# Editing a minibinder against bacterial ribonuclease P protein

The target is the protein component of bacterial ribonuclease P.

Target sequence: MIGIKVKGSFRFTKKQRITYPQDFRRVMKLGRRLSSQNFVLFLKRNDHLFHRLGVVIKKEIGPATFRNRMKRYLREFFRLHRHQIKGSYDIILMVKKGCSINRYQEAEEELKKLFVI

Starting binder sequence: DDIDAEARAILASDDPAEIEDGLRSLARRYARRERRDPPEGSVSIAIDALASKDFDENDEGSLNAFIALFDFLDAAGVDDEHLERLRRAGIDLA

Modelled complex:
Amino acid sequence: MIGIKVKGSFRFTKKQRITYPQDFRRVMKLGRRLSSQNFVLFLKRNDHLFHRLGVVIKKEIGPATFRNRMKRYLREFFRLHRHQIKGSYDIILMVKKGCSINRYQEAEEELKKLFVI
Amino acid sequence: DDIDAEARAILASDDPAEIEDGLRSLARRYARRERRDPPEGSVSIAIDALASKDFDENDEGSLNAFIALFDFLDAAGVDDEHLERLRRAGIDLA
Repeated sequence: MIGIKVKGSFRFTKKQRITYPQDFRRVMKLGRRLSSQNFVLFLKRNDHLFHRLGVVIKKEIGPATFRNRMKRYLREFFRLHRHQIKGSYDIILMVKKGCSINRYQEAEEELKKLFVI
Repeated sequence: DDIDAEARAILASDDPAEIEDGLRSLARRYARRERRDPPEGSVSIAIDALASKDFDENDEGSLNAFIALFDFLDAAGVDDEHLERLRRAGIDLA
């Protein structure tokens, strides 16, 4: 019984991160834009054969504790649900001013609707 | 003239379309000149604007102005120190 399969399906690795302004620009400028109550989603097909995530959480959104919690929610959602998103995309999630999310489940429910999953 | 003063004037506008057009004009000027060193003041101004300027995420014009800041940063060129400042400013580059 051979077949050690490296299970990366739920791991959020460095390769899965959008890190440079040029990549953010390309996705936000050329990608599809969708919106919900608390989020803006930018979505652009890539050639990496895996999804990548970038997050925009400006200081005006709230104190550092809130912003860090929102970052964890968005990363957790991506880690758990990216396999339900068909294709291979660079994905940017922007948190809107006045964001009312207090629990992961609230973020998850809204994001599932936004991604239609 | 003083590109930093020009960037500040553009970002002081209350009209998102003026901000977008101005920043794209500045970005094209950088692209044409093939600069070796980024203009540190202008990069700092753009990073601060990304962190603190109130862009209405529900308004398409405001989002376009916000995206134009990334056009500017791309044209001006950023290094690892600039990337760290973006992160500290609350732009979480994941």

All structures and binding outcomes here are computed predictions, not measurements.

Round 1. The binder receives Ala51→Gly + Asp74→Glu. Ala51, in helix 3, grazes target Lys58, Lys59 and Glu60, while Asp74, in helix 4, lies against target Gln22 and forms a salt bridge with Arg25. The pair is computed to be favorable and becomes the working design. Glu74 keeps the same partners, and Gly51 makes backbone hydrogen bonds to target Lys59 and Glu60. Losing the methyl group may let the backbones approach, but neither edit can be credited separately.

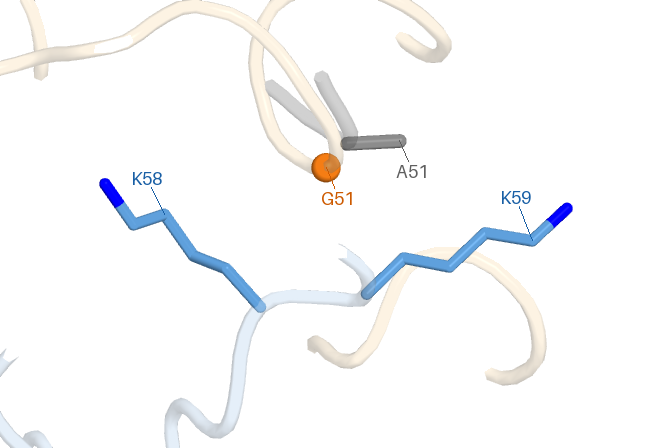
Ala51→Gly near target Lys58 and Lys59, with the old side chain gray, the new one orange and target residues blue. Here and below, any dashes link polar atoms that lie close in one sampled model; the text goes by what most predictions agree on, which may be fewer bonds.

Round 2. Next comes Asn58→Asp + Glu60→Tyr. The binder's loop residue Asn58 hydrogen-bonds to target Lys96, and its Glu60, in helix 4, pairs with target Arg33. This variant is predicted to bind worse and is dropped. Asp58 forms a salt bridge with Lys96, but Tyr60 finds no lasting partner. Losing the Arg33 pairing plausibly costs more than the new bridge returns, though the edits are not separated.

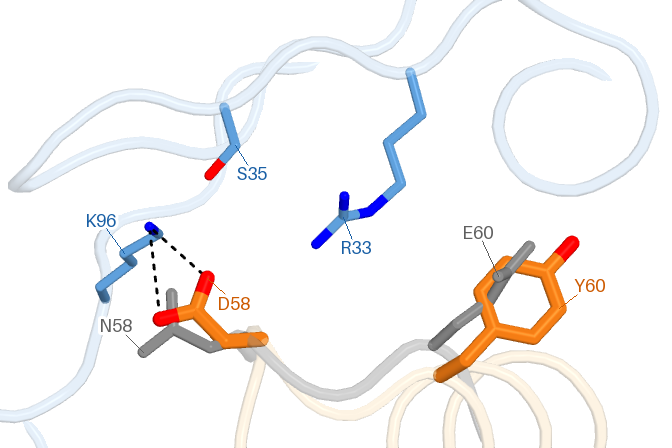
Asn58→Asp + Glu60→Tyr, with target Arg33, Ser35 and Lys96.

Round 3. The edits are Asp54→Thr + Phe70→Tyr. Asp54, in a loop, bridges to target Lys97 while sitting near the similarly charged target Glu60. Phe70, in helix 4, rests against target Pro21, Phe24, Arg25 and Met28. The combination is computed to be strongly unfavorable, and no reliable complex emerges. Removing a charge pair or adding a hydroxyl to a largely nonpolar contact could each be responsible.

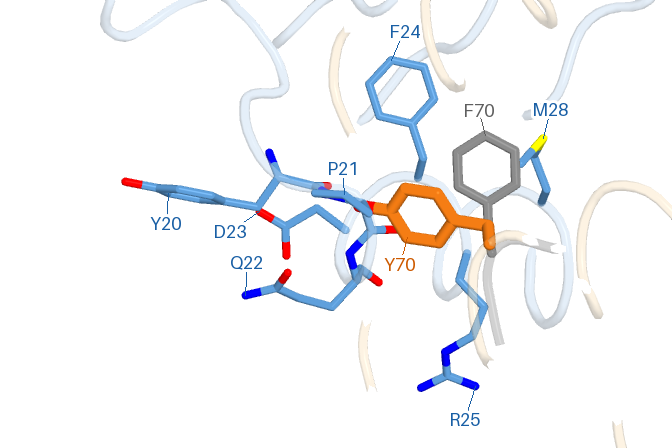
Phe70→Tyr laid onto the earlier design's pose, with target residues including Pro21, Phe24, Arg25 and Met28.

Round 4. Asp54→Gln alone replaces the acid lying between target Lys97 and Glu60. Binding is predicted to be worse, so Asp54 stays. Gln54 only brushes target Lys58, Glu60 and Lys97, and the binder's neighboring Glu57 and Asn58 lose contacts too. The salt bridge seems to be worth more than relief from the nearby negative charge.

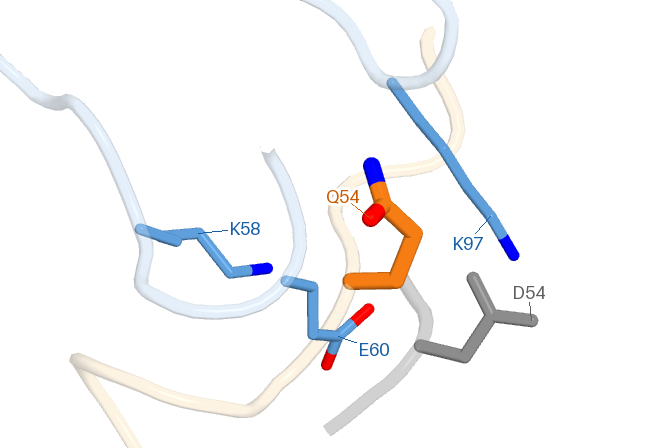
Asp54→Gln, with target Lys58, Glu60 and Lys97.

Round 5. Pro39→Ile changes a binder loop residue that has no persistent contact with the target. The edit is computed to be highly favorable and joins the working design. Ile39 does not engage the target either. Elsewhere, binder Asn58 settles against target Lys96 and Leu86 against Pro21, while binder Glu74 and Val78 loosen from Gln22 and Pro21. These shifts do not explain the gain, which may arise within the binder's own fold.

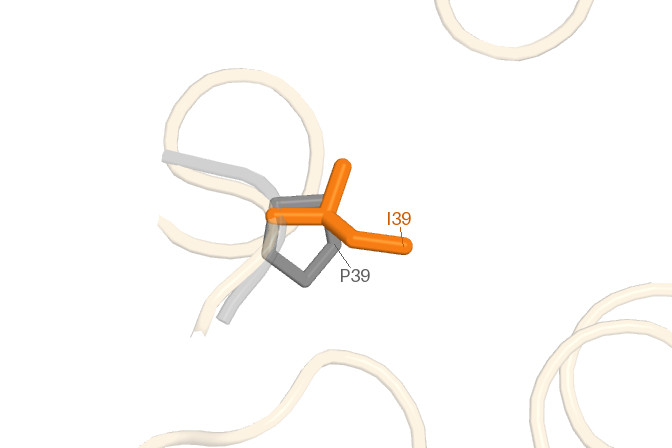
Pro39→Ile, with no target residue close enough to draw.

Round 6. Leu93→His alters the binder's C-terminal loop, where leucine lies against target Thr19 and Phe24. The variant is predicted to bind far worse and cannot be placed on the target with confidence. A polar imidazole is probably a poor substitute for an aliphatic side chain beside Phe24.

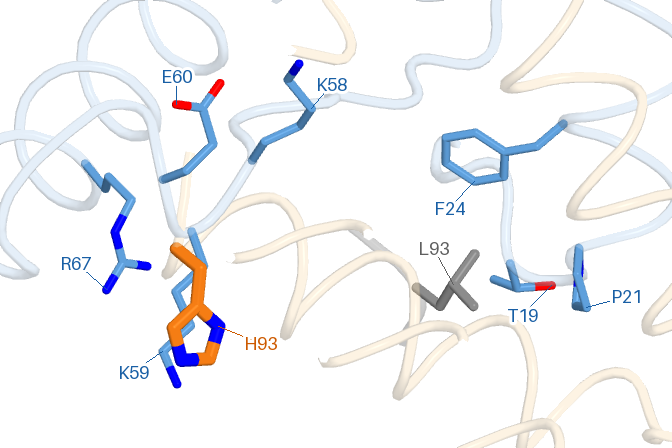
Leu93→His laid onto the earlier design's pose, with target residues including Thr19, Pro21 and Phe24.

Round 7. Ile67→Leu swaps isomers in helix 4, where isoleucine contacts target Met28 and Lys29. The swap is computed to be very unfavorable, and Ile67 remains. Leucine reaches the same partners, but binder Gly51 and Phe55 lose backbone hydrogen bonds to target Glu60 and Lys58. Moving the branch point may shift how the binder sits, so equal hydrophobicity need not mean equal fit.

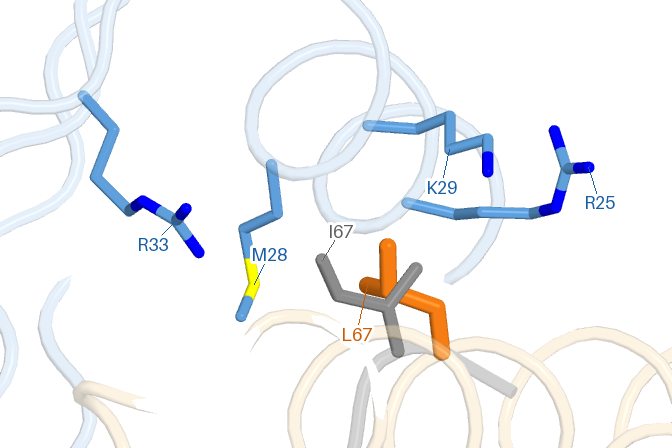
Ile67→Leu, with target Arg25, Met28, Lys29 and Arg33.

Round 8. Phe70→Tyr returns by itself, at the ring contacting target Pro21, Phe24, Arg25 and Met28. Predicted binding is much worse, and phenylalanine is kept. Tyr70 touches the same residues, while binder Phe55 and Ala89 lose backbone hydrogen bonds to target Lys58 and Lys59. The hydroxyl probably crowds the site or is costly to bury. It may also account for much of round 3's result.

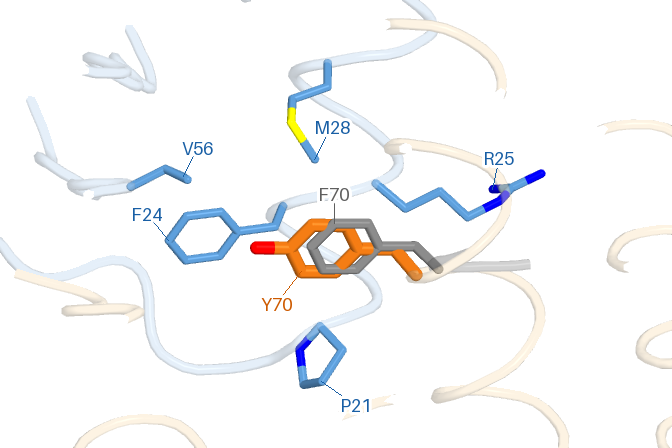
Phe70→Tyr, with target Pro21, Phe24, Arg25, Met28 and Val56.

Round 9. Arg87→Ala removes a positive charge in helix 5 that sits near target Lys71, also positive. The edit is computed to be strongly unfavorable and is discarded. Ala87 stays clear of the target, and hydrogen bonds from binder Phe55, Glu57 and Asn64 disappear. Local contacts do not explain this, though the arginine may support the binder's own structure.

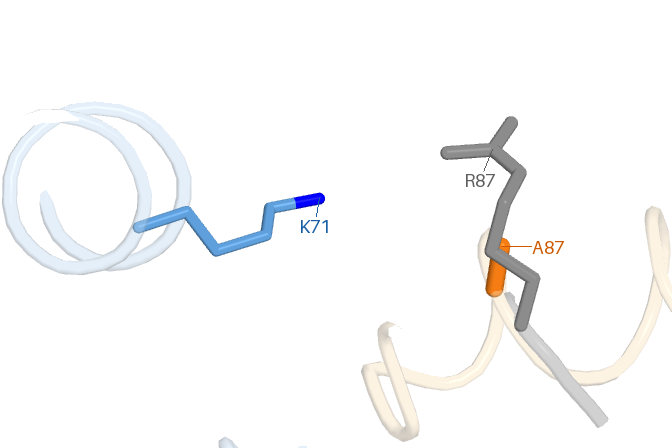
Arg87→Ala, with target Lys71.

Round 10. Leu73→Phe enlarges a helix 4 residue that only skims target Pro21. The result is predicted to bind far worse, so leucine stays. Phe73 makes fuller contact with Pro21, but binder Gly51 and Ala89 lose their backbone bonds to target Glu60 and Lys59. The ring may act as a wedge, improving one contact while displacing others.

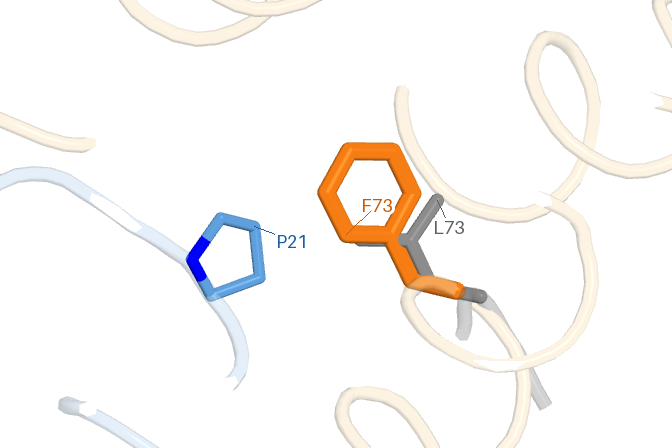
Leu73→Phe, with target Pro21.

Round 11. Ser52→Val + Val78→Ile changes two marginal contacts: helix 3's Ser52 with target Glu60, and the loop residue Val78 with target Pro21. Together they are computed to be unfavorable, and neither is kept. Val52 now leans on target Lys59 and Ile78 on Pro21. The added contact does not account for the decline, and either edit could be the cause.

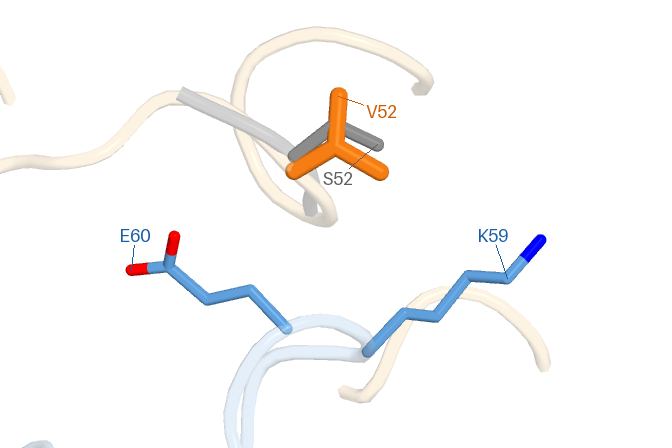
Ser52→Val, with target Lys59 and Glu60.

Round 12. Leu50→Ser replaces a helix 3 residue that makes only glancing contact with target Lys58. Much worse binding is predicted, with no dependable docked structure. Since leucine offers the target so little, it more likely helps hold the binder together, a job a small polar residue would do poorly.

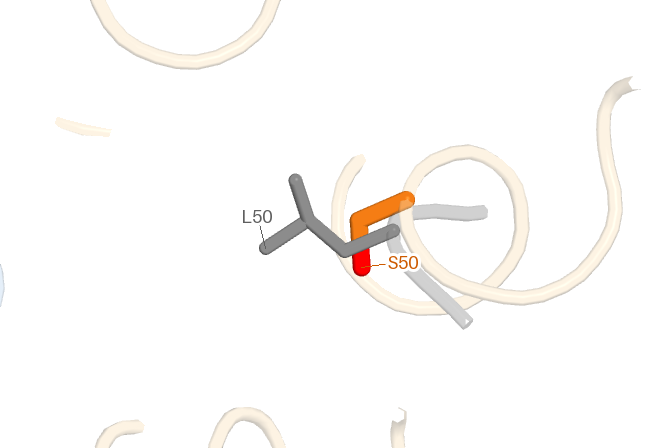
Leu50→Ser, with no target residue within drawing range.

Round 13. The binder takes Asn64→Glu + Asp92→Ile. Asn64, in helix 4, hydrogen-bonds to target Arg33. Asp92, in the C-terminal loop, bridges to target Arg75 and lies along Val55, sharing a backbone hydrogen bond with it. The pair is computed to be highly unfavorable and is set aside. Glu64 gains a salt bridge with Arg33, but Ile92 gives up the aspartate's partners for target Thr19 and Phe24, and binder Ile91 loses its contact with Phe24. A rearranged tail is a plausible cause, although neither edit is isolated.

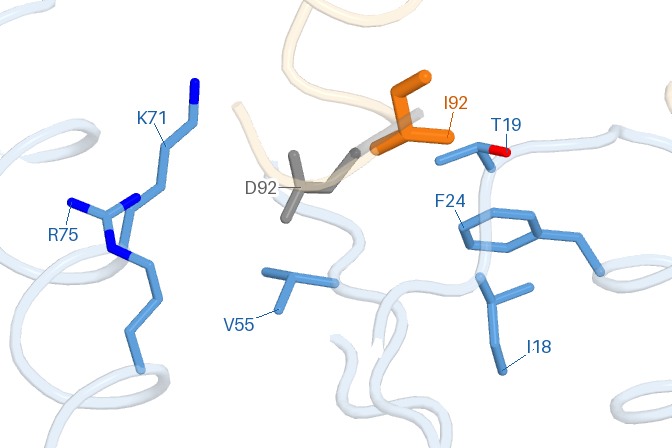
Asp92→Ile, with target residues including Thr19, Phe24, Val55 and Arg75.

Round 14. Leu50→Ser + Lys53→Gln alters two binder residues that lightly touch target Lys58, with Lys53 also grazing target Glu60. This variant is predicted to bind far worse and yields no trustworthy complex. Ser50 alone did the same in round 12, so little can be learned about Gln53 except that it offers no rescue.

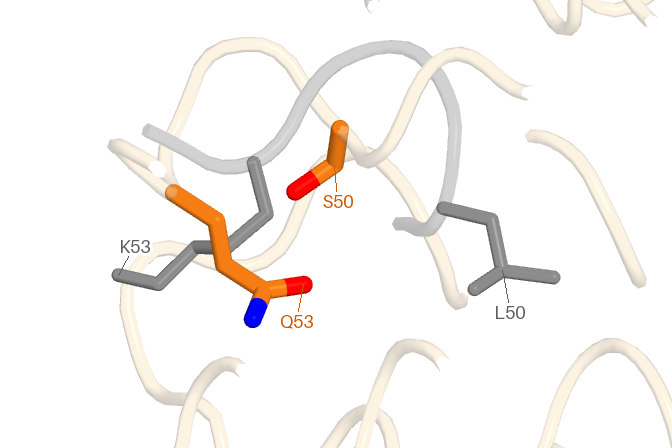
Leu50→Ser + Lys53→Gln, with no target residue near enough to show.

Round 15. Gly90→Phe adds a ring where the binder's loop makes a backbone hydrogen bond with target Ile57. The edit is computed to be very unfavorable, leaving the binder's placement uncertain. The close approach of the two backbones may leave no room for a bulky side chain.

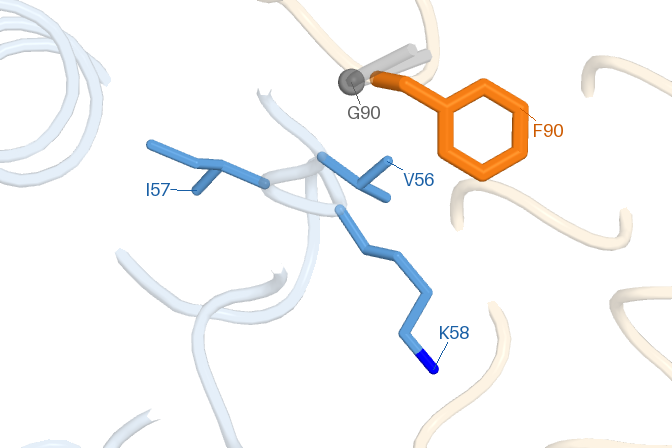
Gly90→Phe, with target Val56, Ile57 and Lys58.

Round 16. Arg88→Glu reverses a charge in helix 5, at a residue just brushing target Lys59. The variant is predicted to bind far better and becomes the working design. Glu88 still makes little contact, but the binder's tail gains some: Asp92 bridges to target Arg17, Leu93 makes a backbone hydrogen bond to Arg17, and Ala94 pairs its backbone with Ile18. A negative charge probably suits this lysine- and arginine-rich surface, and it may help the tail settle.

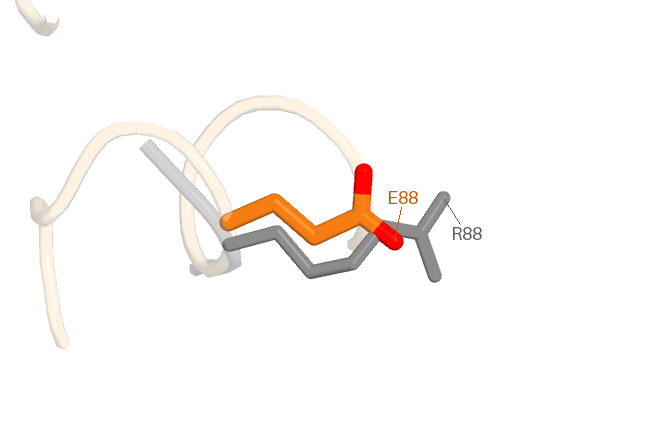
Arg88→Glu, with no target residue close enough to draw.

Round 17. Asn64→Asp puts an acid in place of the amide that hydrogen-bonds to target Arg33. The edit is computed to be about neutral, and Asn64 is retained. Asp64 forms a salt bridge with Arg33, apparently an even trade. This tolerance hints that Ile92 was the larger problem in round 13, though aspartate is shorter than the glutamate used there.

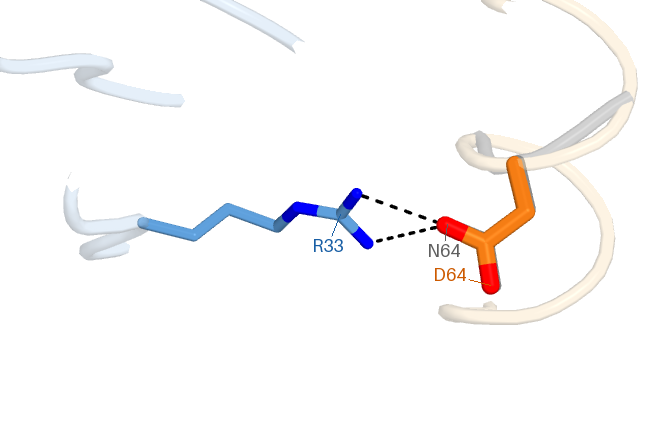
Asn64→Asp, with target Arg33.

Round 18. Gly90→Gln places a flexible polar side chain at the backbone contact with target Ile57. Binding is predicted to be far worse, and no convincing complex forms. With phenylalanine and glutamine faring alike, the position probably needs glycine's small size or its unusual backbone freedom.

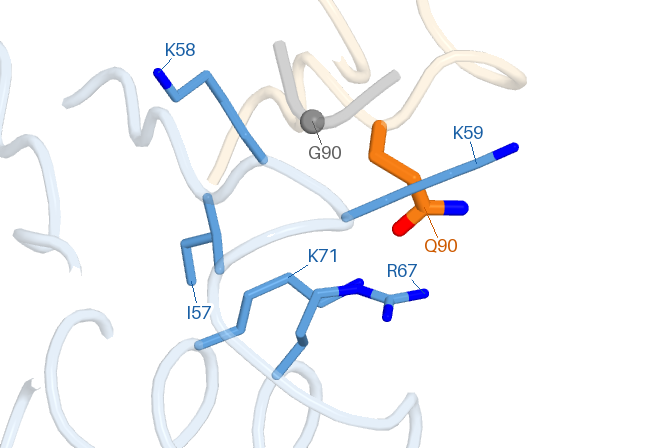
Gly90→Gln, with target residues including Ile57, Lys58 and Lys59.

Round 19. Leu50→Ile revisits the helix 3 residue at the fringe of target Lys58. Predicted binding is essentially unchanged, and the working design keeps leucine. Ile50 makes the same faint contact, while binder Leu93 loses its contact with target Thr19. Set beside serine, this suggests that position 50 needs hydrophobic bulk more than one exact shape.

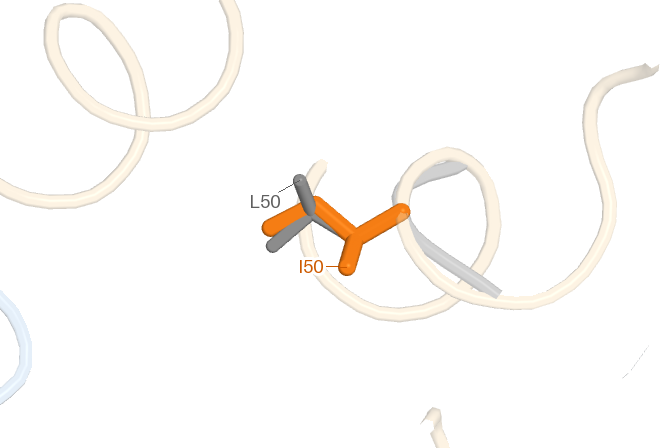
Leu50→Ile, with no target residue within drawing range.

The best design is the one from round 16, carrying Pro39→Ile + Ala51→Gly + Asp74→Glu + Arg88→Glu. It is predicted to bind far better than the start, with a confidently modelled interface.

Final binder sequence: DDIDAEARAILASDDPAEIEDGLRSLARRYARRERRDPIEGSVSIAIDALGSKDFDENDEGSLNAFIALFDFLEAAGVDDEHLERLREAGIDLA

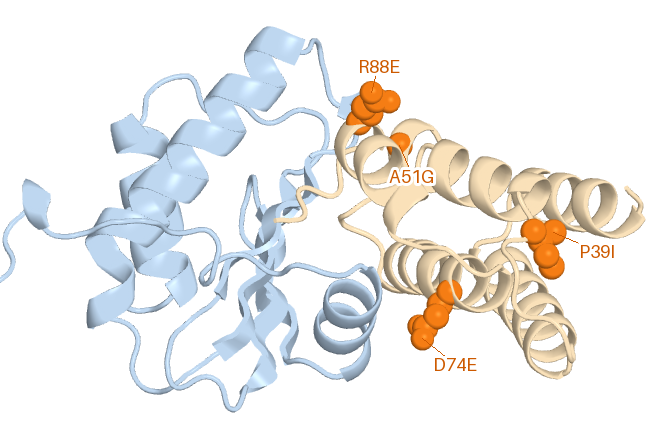
The final complex, with the target pale blue, the binder pale orange and side chains that differ from the start as orange spheres.

The predictions favor a closely fitted nonpolar center. Binder Phe66, Ile67, Phe70, Ile91 and Leu93 cover the patch around target Pro21, Phe24, Met28 and Val56, with Leu63 and Phe66 reaching target Met94. Phe70, Ile67 and Leu93 each outperform the replacement tried, so added polarity and altered branching are best avoided there, as is extra bulk at position 73.

Around that center, the predictions favor acids facing the target's basic residues: binder Asp54 with Lys97, Glu57 with Lys58, Glu60 with Arg33, Asp71 and Glu74 with Arg25, and Asp92 with Arg17 and Arg75. Glutamate is preferred to arginine at position 88, and position 64 accepts asparagine or aspartate. Removing positive charge is no general rule, however, since Arg87 fares much better than alanine.

Finally, the favored design brings its backbone close to the target's, from Ile57 to Glu60, through binder Gly51, Phe55, Ala89 and Gly90. The predictions favor keeping glycine at 90, leucine or isoleucine at 50, and isoleucine over proline at 39, even though the last two positions have little or no contact with the target.